The target is the vacuolar H+-transporting two-sector ATPase F subunit from bacteria.

Target sequence: MDFYVIGDEHMVLGFGLVGIPGTIVSSGDQMLDEIKSVIEKNVKIIMVNERIADSVRDKIETMILKMDFPLVIEIPDRNGPLPDRKSLRELLKSSIGFSL

Starting antibody Fv, numbered sequentially along each chain: VH: DVQLQESGPSLVKPSQTLSLTCSVTGDSITNYFWSWIRKFPGNRLEYMGYVLSSGIAIYNPSLKSRISITRDTSKNQYYLDLNSVTTEDTATYYCANYSGDYWGQGTLVTVSA VL: DIVLTQSPATLSVTPGNSVSLSCRASQSIDSSLHWYQQKSHESPRLLIKFASQLLSGIPSRFSGSGSGTDFTLSINSVETEDFGMYFCQQRSNDHSTFGGGTKLEIK

Folding the sequences together gives this model.
């Protein structure tokens, strides 16, 4: 499964430590622009920072409407920039609602 | 091994429609956003527009009245139509994916009487 | 339109030396600026996105900096394969624009 991260510096660097590529953005508009680019990488899942995605959530949903892939999942940052409380598998399960 | 290739006429007369095809191999176009960019004599680049996977196109406002970007998913092709051309539309035309990672080789189109 | 002004228009350099290429925007584009290289008879190649983020496979001698209106592409220890045209592109809105380019040539 191919993953890509779009978020703040902490999120991107944190997931980078486990080999997941990403792009640092500072606004929802930059996130929308980068999603258009990342779709072309044939990734299955784009993990986006929830706080940044908040202002553009409806636009993201419209953009990926009728696409089988990628899935765009929002990752909270209220526990800090490191995904150390949940395994990646558990985070994906909680975000998409089904067992992978 | 995604490849893009432009095709179409190299010479178009003023007032006619310039029509180009971008043929995509190595992947399906349905999950991508595709752009047209042109390079004028003197190395000036102009972004012409792009088309979403839904088929909705977003155009450069200066071209909006005379440009159309469309696709045919069964042929894995995108198209550029530019109406009412003048000699100022003489340029090398590139198709590219939205991110700019892949570009076609470019095709020179000369508008001349 | 957001106008991008690149300077210098031509930059002559001996391989091994370092260079900096300037791109200036007519209004703030935050960090929505991208850099391309185009060698003679080739298509453009994306080097840097969002002002400073190198694409995978781009040599580390390339770097980018800036935010707002003033942006710089730097090449440490220029190699012979680096000669060609360099363009900046802004994508801060749906009307993307390019700079006029800087030609990097052998001195």
């Amino acid at each position: 499964m191919d993953f890509y991260v779009i978020g703040d510096e902490h999120m991107v660097l944190g997931f980078g430590l486990v080999g997941i590529p990403g792009t640092i953005v500072s606004s929802g508009d930059q996130m929308l622009d980068e999603i258009k680019s990342v779709i072309e990488k044939n990734v299955k899942i784009i993990m986006v920072n929830e706080r940044i995605a908040d202002s553009v959530r409806d636009k993201i949903e419209t953009m990926i409407l009728k696409m089988d892939f990628p899935l765009v999942i929002e990752i909270p940052d209220r526990n800090g920039p490191l995904p150390d409380r949940k395994s990646l598998r558990e985070l994906l399960k909680s975000s998409i609602g089904f067992s992978l | 091994d995604v490849q893009l290739q432009e095709s179409g006429p190299s010479l178009v007369k003023p007032s006619q429609t310039l029509s180009l095809t971008c043929s995509v191999t190595g992947d399906s176009i349905t999950n991508y956003f595709w752009s047209w960019i042109r390079k004028f004599p003197g190395n000036r680049l102009e972004y012409m527009g792009y088309v979403l996977s839904s088929g909705i196109a977003i155009y450069n406002p200066s071209l909006k009245s005379r440009i159309s970007i469309t696709r045919d998913t069964s042929k894995n092709q995108y198209y550029l139509d530019l109406n009412s051309v003048t000699t100022e539309d003489t340029a090398t035309y590139y198709c590219a994916n939205y991110s700019g990672d892949y570009w076609g080789q470019g095709t020179l189109v000369t508008v001349s009487a | 339109d957001i106008v991008l002004t690149q300077s210098p228009a031509t930059l002559s350099v001996t391989p091994g030396n370092s260079v900096s290429l300037s791109c200036r925007a007519s209004q703030s584009i935050d960090s929505s600026l991208h850099w391309y290289q185009q060698k003679s008879h080739e298509s453009p190649r994306l080097l840097i996105k969002f002002a400073s983020q190198l694409l995978s496979g781009i040599p580390s001698r390339f770097s980018g900096s800036g935010s707002g209106t003033d942006f710089t592409l730097s090449i440490n220890s220029v190699e012979t394969e680096d000669f060609g045209m360099y363009f900046c592109q802004q994508r801060s809105n749906d009307h993307s624009t390019f700079g006029g380019g800087t030609k990097l040539e052998i001195k």

All complexes described here are computed models, and the binding outcomes drawn from them are predictions, not measurements.

The first candidate is VH Leu52→Tyr + VH Asp101→Thr. Leu52, in CDR-H2, has no stable contact with the target, and Asp101, in CDR-H3, only grazes target Lys41. The pair is inferior by the score, so the starting design remains the running best. Tyr52 reaches target Met63, but VL loses hydrogen bonds to target Gln30 and Ser37, which may outweigh the new packing.

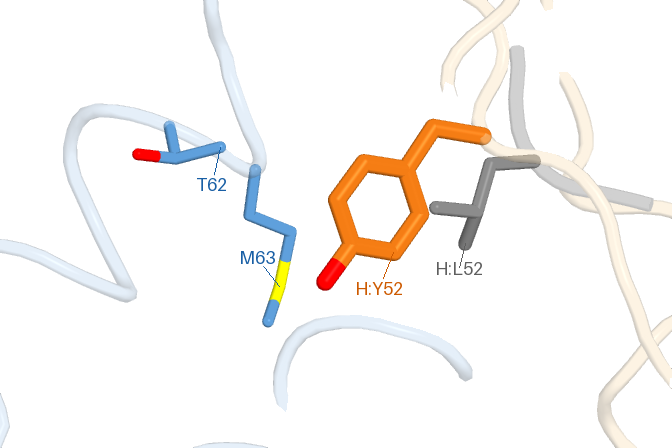
VH Leu52→Tyr beside target Thr62 and Met63, with the old side chain in gray, the new one in orange and target residues in blue. Only one of the repeated predictions is pictured each time, with dashes for its possible hydrogen bonds; only those that persist from model to model count as bonds in the text.

Next comes VH Ser53→Tyr + VL Phe50→Tyr. Ser53, in CDR-H2, brushes target Met67, while Phe50, in CDR-L2, lies against target Thr23, Val25, Gln30 and Glu34. The combination is predicted to be strongly deleterious. VH Tyr53 packs against target Lys66 and Met67. VL Tyr50 gains hydrogen bonds to target Asp33 and Glu34 but leaves Val25 and Gln30, and three neighboring VL residues lose hydrogen bonds. Accommodating its hydroxyl may displace VL, although either replacement could be responsible.

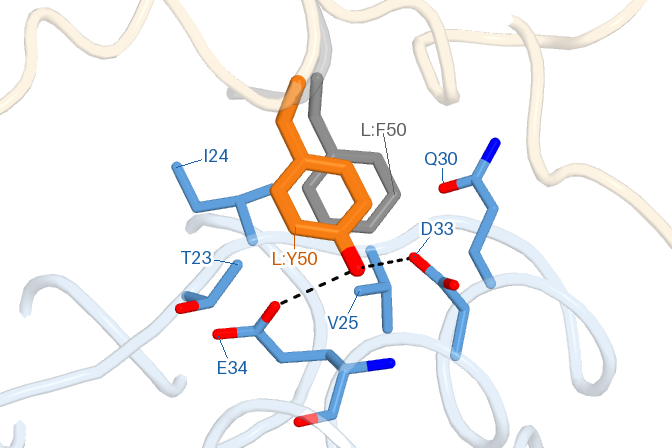
VL Phe50→Tyr among target Thr23, Val25, Gln30, Asp33 and Glu34.

VL Arg91→Pro replaces a CDR-L3 residue that forms a salt bridge with target Asp33 and a hydrogen bond with target Ser37. The change is predicted to be neutral and is not kept. Proline retains only the packing against Asp33, while VH gains contacts with target Lys36 and Met67, perhaps compensating for the lost polar bonds.

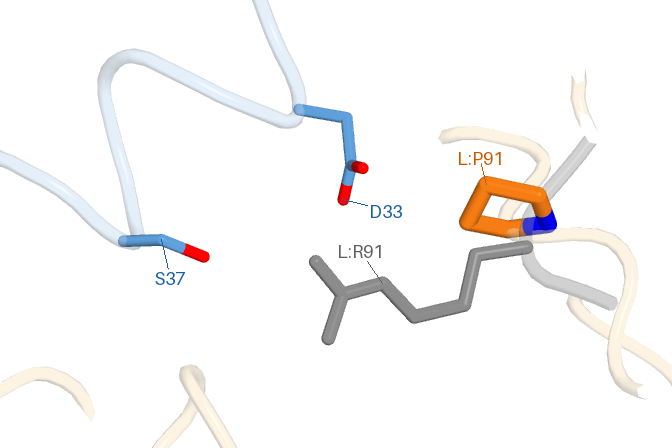
VL Arg91→Pro next to target Asp33 and Ser37.

VH Leu52→Tyr + VH Ala57→Arg alters two CDR-H2 residues, neither in steady contact with the target. This candidate is superior by the score and becomes the running best. Tyr52 again meets target Met63, Arg57 finds no lasting partner, and the salt bridge from VL Asp94 to target Lys36 drops out. Aromatic rings pack well against methionine, but the first candidate had that contact too. The different outcomes therefore point to the accompanying replacements: Arg57 may help, Thr101 may harm, or both.

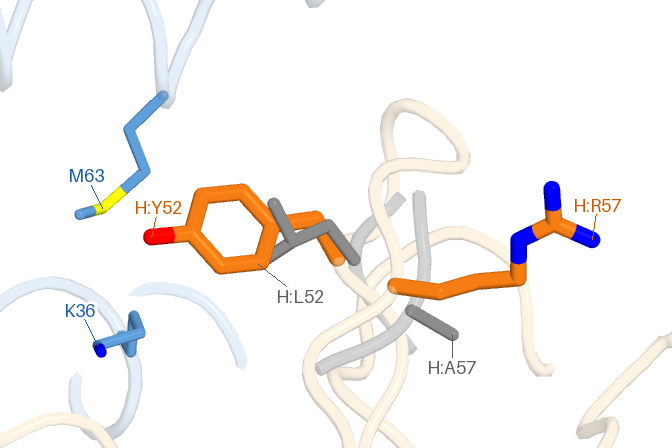
VH Leu52→Tyr + VH Ala57→Arg with target Lys36 and Met63.

In CDR-L1, VL Ser32→Leu enlarges a residue that just reaches target Gln30. It is predicted to be deleterious. Leucine packs against target Asp29, Gln30 and Asp33, and VL Asp30 gains hydrogen bonds, but those from VL Ser31 to target Gln30 and from VH Asp27 to target Asn42 disappear. A hydrophobic side chain is probably a poor match for this polar, acidic patch.

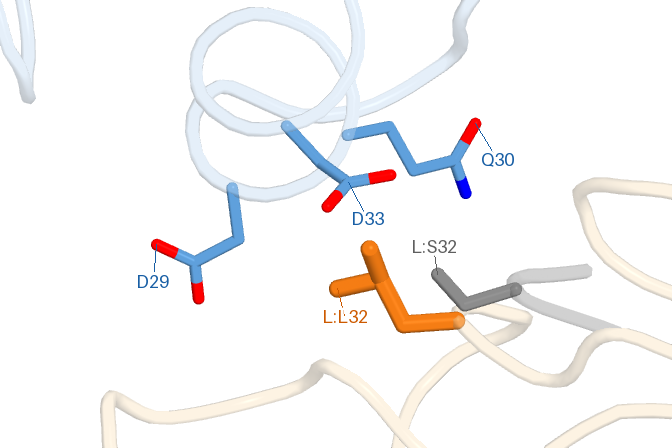
VL Ser32→Leu facing target Asp29, Gln30 and Asp33.

VL Phe50→Trp + VL Asp94→Leu changes the ring that covers target Thr23, Val25, Gln30 and Glu34, along with a CDR-L3 residue now only glancing target Lys36. The result is far inferior by the score. The modeled complex is too uncertain for its contacts to be read. Tryptophan may be too large for the site, and leucine removes a negative charge near the target lysine.

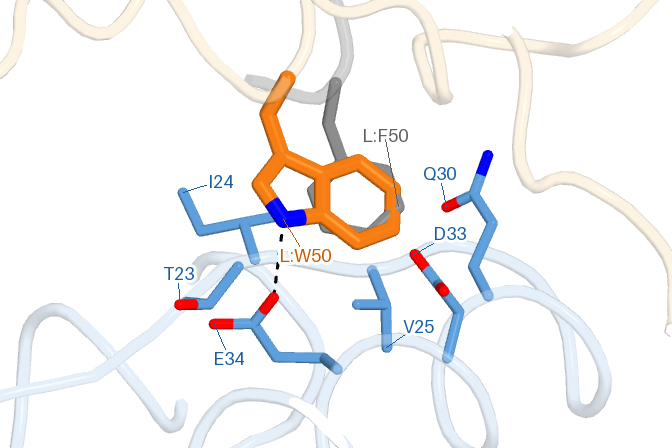
VL Phe50→Trp with target Thr23, Val25, Gln30 and Glu34.

VL Ser31→Gly removes the CDR-L1 hydroxyl that hydrogen-bonds to target Gln30. By the score, this candidate is inferior to the running best. Glycine keeps only a marginal contact with Gln30, and nothing else changes at the interface. This suggests that the hydrogen bond is useful, though added loop flexibility could also contribute.

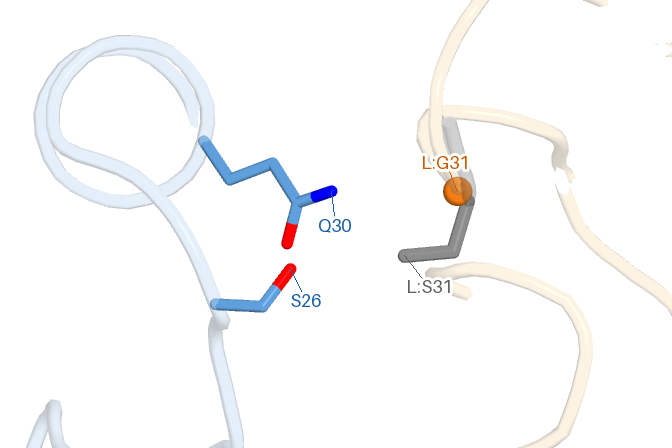
VL Ser31→Gly near target Ser26 and Gln30.

The next candidate is VH Phe33→Ala + VL Ser52→Lys. Phe33, in CDR-H1, rests on target Lys36, Ile39 and Met63 and bonds through its backbone to target Glu40, whereas Ser52, in CDR-L2, has no regular partner. The pair is predicted to be strongly deleterious, and no reliable binding arrangement emerges. Losing the ring from a largely nonpolar surface is a likely cause, but an effect of the new lysine cannot be excluded.

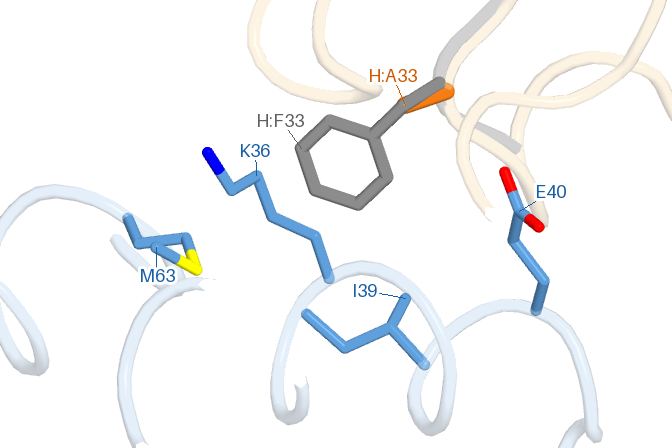
VH Phe33→Ala, superimposed on the earlier design's pose, with target Lys36, Ile39, Glu40 and Met63.

VL Ser31→Tyr + VL Ser32→Tyr replaces both serines beside target Gln30, the first hydrogen-bonded to it and the second in light contact. This candidate is far inferior by the score and cannot be placed on the target with confidence. Two large rings probably crowd a loop that sits close to the target helix.

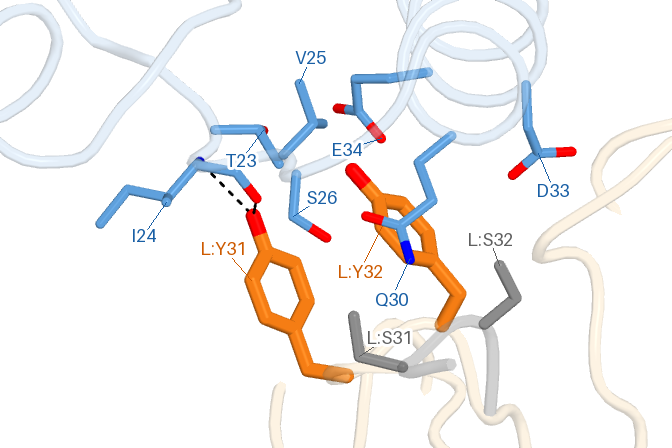
VL Ser31→Tyr + VL Ser32→Tyr with target Thr23 through Ser26, Gln30, Asp33 and Glu34.

VH Ser53→Gly removes the CDR-H2 side chain that skims target Met67. The replacement is predicted to be beneficial and joins the running best. Gly53 makes no steady contact itself, but VH Asn31 now packs against target Met67 and VH Tyr52 hydrogen-bonds to the backbone of target Met63, while VH Phe33 loses its backbone bond to target Glu40. Glycine's small size and backbone freedom may let the neighboring residues settle against the methionines.

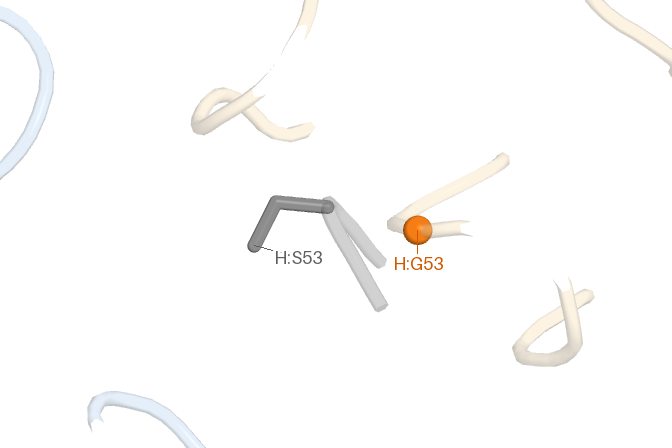
VH Ser53→Gly, with the old binder superimposed on the new pose and no target residue close enough to draw.

VL Ser52→Asn exchanges a CDR-L2 residue that does not engage the target. It is predicted to be neutral, and serine stays. Asparagine finds no partner either, which probably explains the lack of effect.

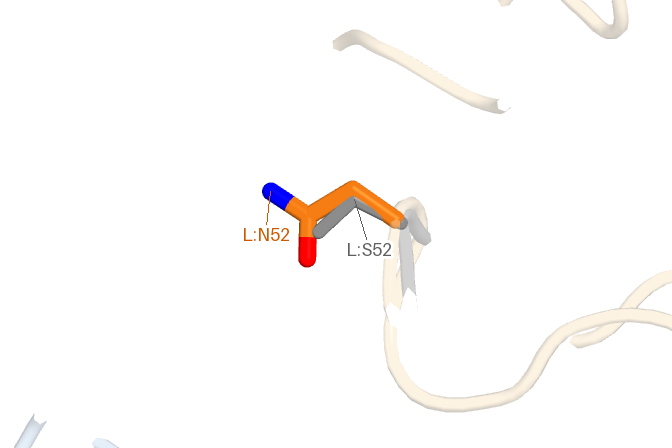
VL Ser52→Asn, with no target residue near enough to show.

VH Tyr52→Phe + VH Asn97→Leu removes two polar groups. Tyr52 packs against target Met63 and bonds to its backbone, while Asn97, in CDR-H3, both packs against and hydrogen-bonds to target Glu40. The pair is superior by the score, and both replacements enter the running best. Phe52 only brushes target Met63 and Met67, and Leu97 keeps the packing against Glu40 without the hydrogen bond. These contacts do not explain the gain, and neither replacement can be credited alone.

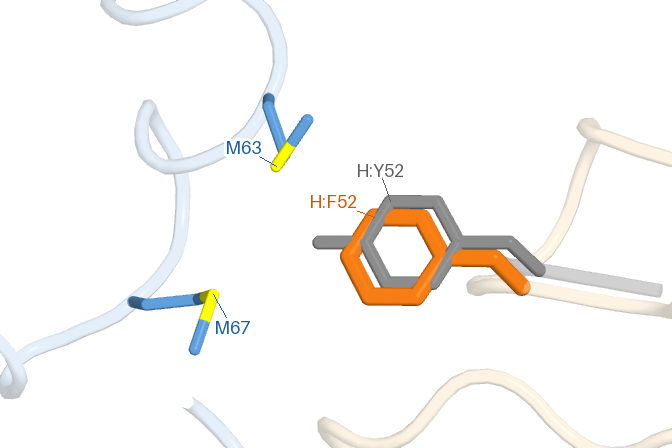
VH Tyr52→Phe beside target Met63 and Met67.

In CDR-H1, VH Tyr32→Leu replaces a ring that lies on target Ile39 and Glu40 and hydrogen-bonds to target Asn42. The candidate is about level with the running best by the score and is not carried forward. Leucine preserves the packing and loses the bond, so nonpolar bulk seems to matter more here than the hydroxyl.

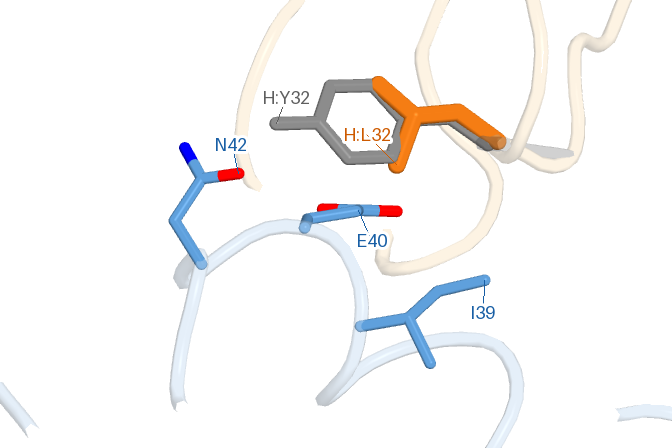
VH Tyr32→Leu with target Ile39, Glu40 and Asn42.

VH Asn31→Lys + VL Lys49→Ala involves both chains. Asn31, in CDR-H1, rests against target Met67. Lys49, a framework residue, hydrogen-bonds to target Tyr4 and Thr23 and forms a salt bridge with target Glu34. Together the replacements are predicted to be deleterious. Ala49 loses all those contacts, and Lys31 only grazes target Ile39, Asn42 and Met67. The missing polar network is a plausible cause, though looser packing at Met67 may share the blame.

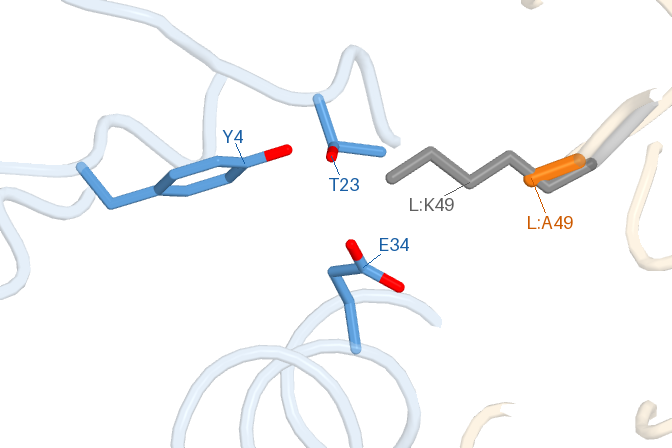
VL Lys49→Ala opposite target Tyr4, Thr23 and Glu34.

VH Asn31→Leu + VL Phe50→Asn changes the same partner of target Met67, together with the ring over target Thr23, Val25, Gln30 and Glu34. By the score the candidate is far inferior, and its model offers no dependable pose. A small amide probably cannot replace the ring's broad packing surface, although its effect is not separated from that of the leucine.

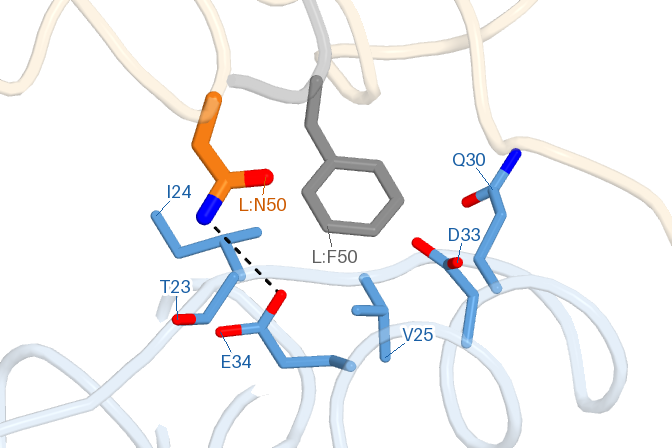
VL Phe50→Asn among target Thr23, Val25, Gln30 and Glu34.

In VH Asn31→Ile + VH Ser99→Asn, the residue against target Met67 changes alongside a CDR-H3 serine that packs against target Ser37 and bonds to target Glu40 through both backbone and hydroxyl. The pair is predicted to be deleterious. Ile31 loses Met67. Asn99 keeps the backbone bond to Glu40, but its side chain bonds to the backbone of Ser37 instead. VH Phe33 gains contacts, while VH Asp27 and Tyr32 both release target Asn42. The longer side chain at VH 99, the branched one at VH 31, or both may shift CDR-H1.

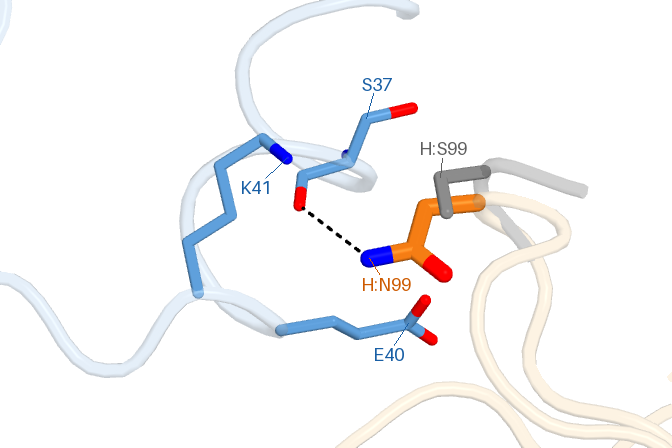
VH Ser99→Asn beside target Ser37, Glu40 and Lys41.

The best design overall carries VH Leu52→Phe + VH Ser53→Gly + VH Ala57→Arg + VH Asn97→Leu, with VL unchanged. It is far superior to the start by the score, and its interface is predicted with confidence.

Final sequence: VH: DVQLQESGPSLVKPSQTLSLTCSVTGDSITNYFWSWIRKFPGNRLEYMGYVFGSGIRIYNPSLKSRISITRDTSKNQYYLDLNSVTTEDTATYYCALYSGDYWGQGTLVTVSA VL: DIVLTQSPATLSVTPGNSVSLSCRASQSIDSSLHWYQQKSHESPRLLIKFASQLLSGIPSRFSGSGSGTDFTLSINSVETEDFGMYFCQQRSNDHSTFGGGTKLEIK

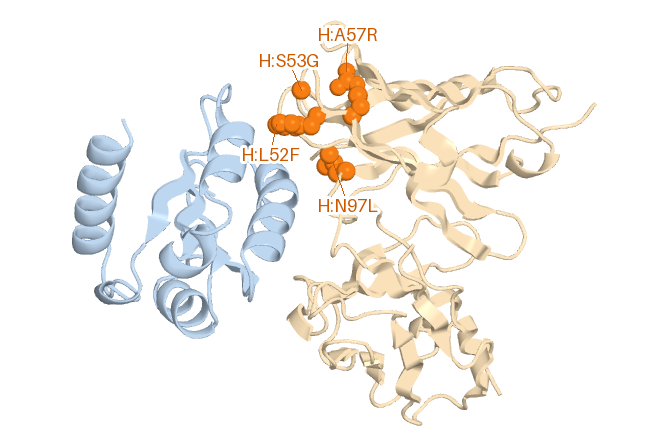
The whole final complex, with the target in pale blue, the binder in pale orange and side chains that differ from the start as orange spheres.

The predictions favor a binder that meets the charged face of the target helix, from Gln30 to Glu40, with polar partners flanked by aromatic rings. In VL, that means Lys49 for target Tyr4, Thr23 and Glu34, a small hydrogen-bonding residue at 31 for target Gln30, and phenylalanine at 50 spanning strand and helix. VL Arg91 and Asp94 pair with target Asp33 and Lys36 in the final model, although the arginine appears replaceable.

In VH, the modeled interface rests on Phe33 against target Lys36 and Met63, the untested Tyr98 against target Asp33 and Lys36, and Ser99 bonded to target Glu40. Position 32 accepts tyrosine or leucine. Glycine at 53 is the only predicted gain isolated by a single replacement, while Phe52, Arg57 and Leu97 are supported only in combination.

The predictions disfavor bulky side chains at VL 32 and loss of the hydroxyl at VL 31. On the weaker evidence of paired replacements, they also argue against changing VL Phe50, truncating VL Lys49 or VH Phe33, and replacing VH Asn31, Ser99 or Asp101.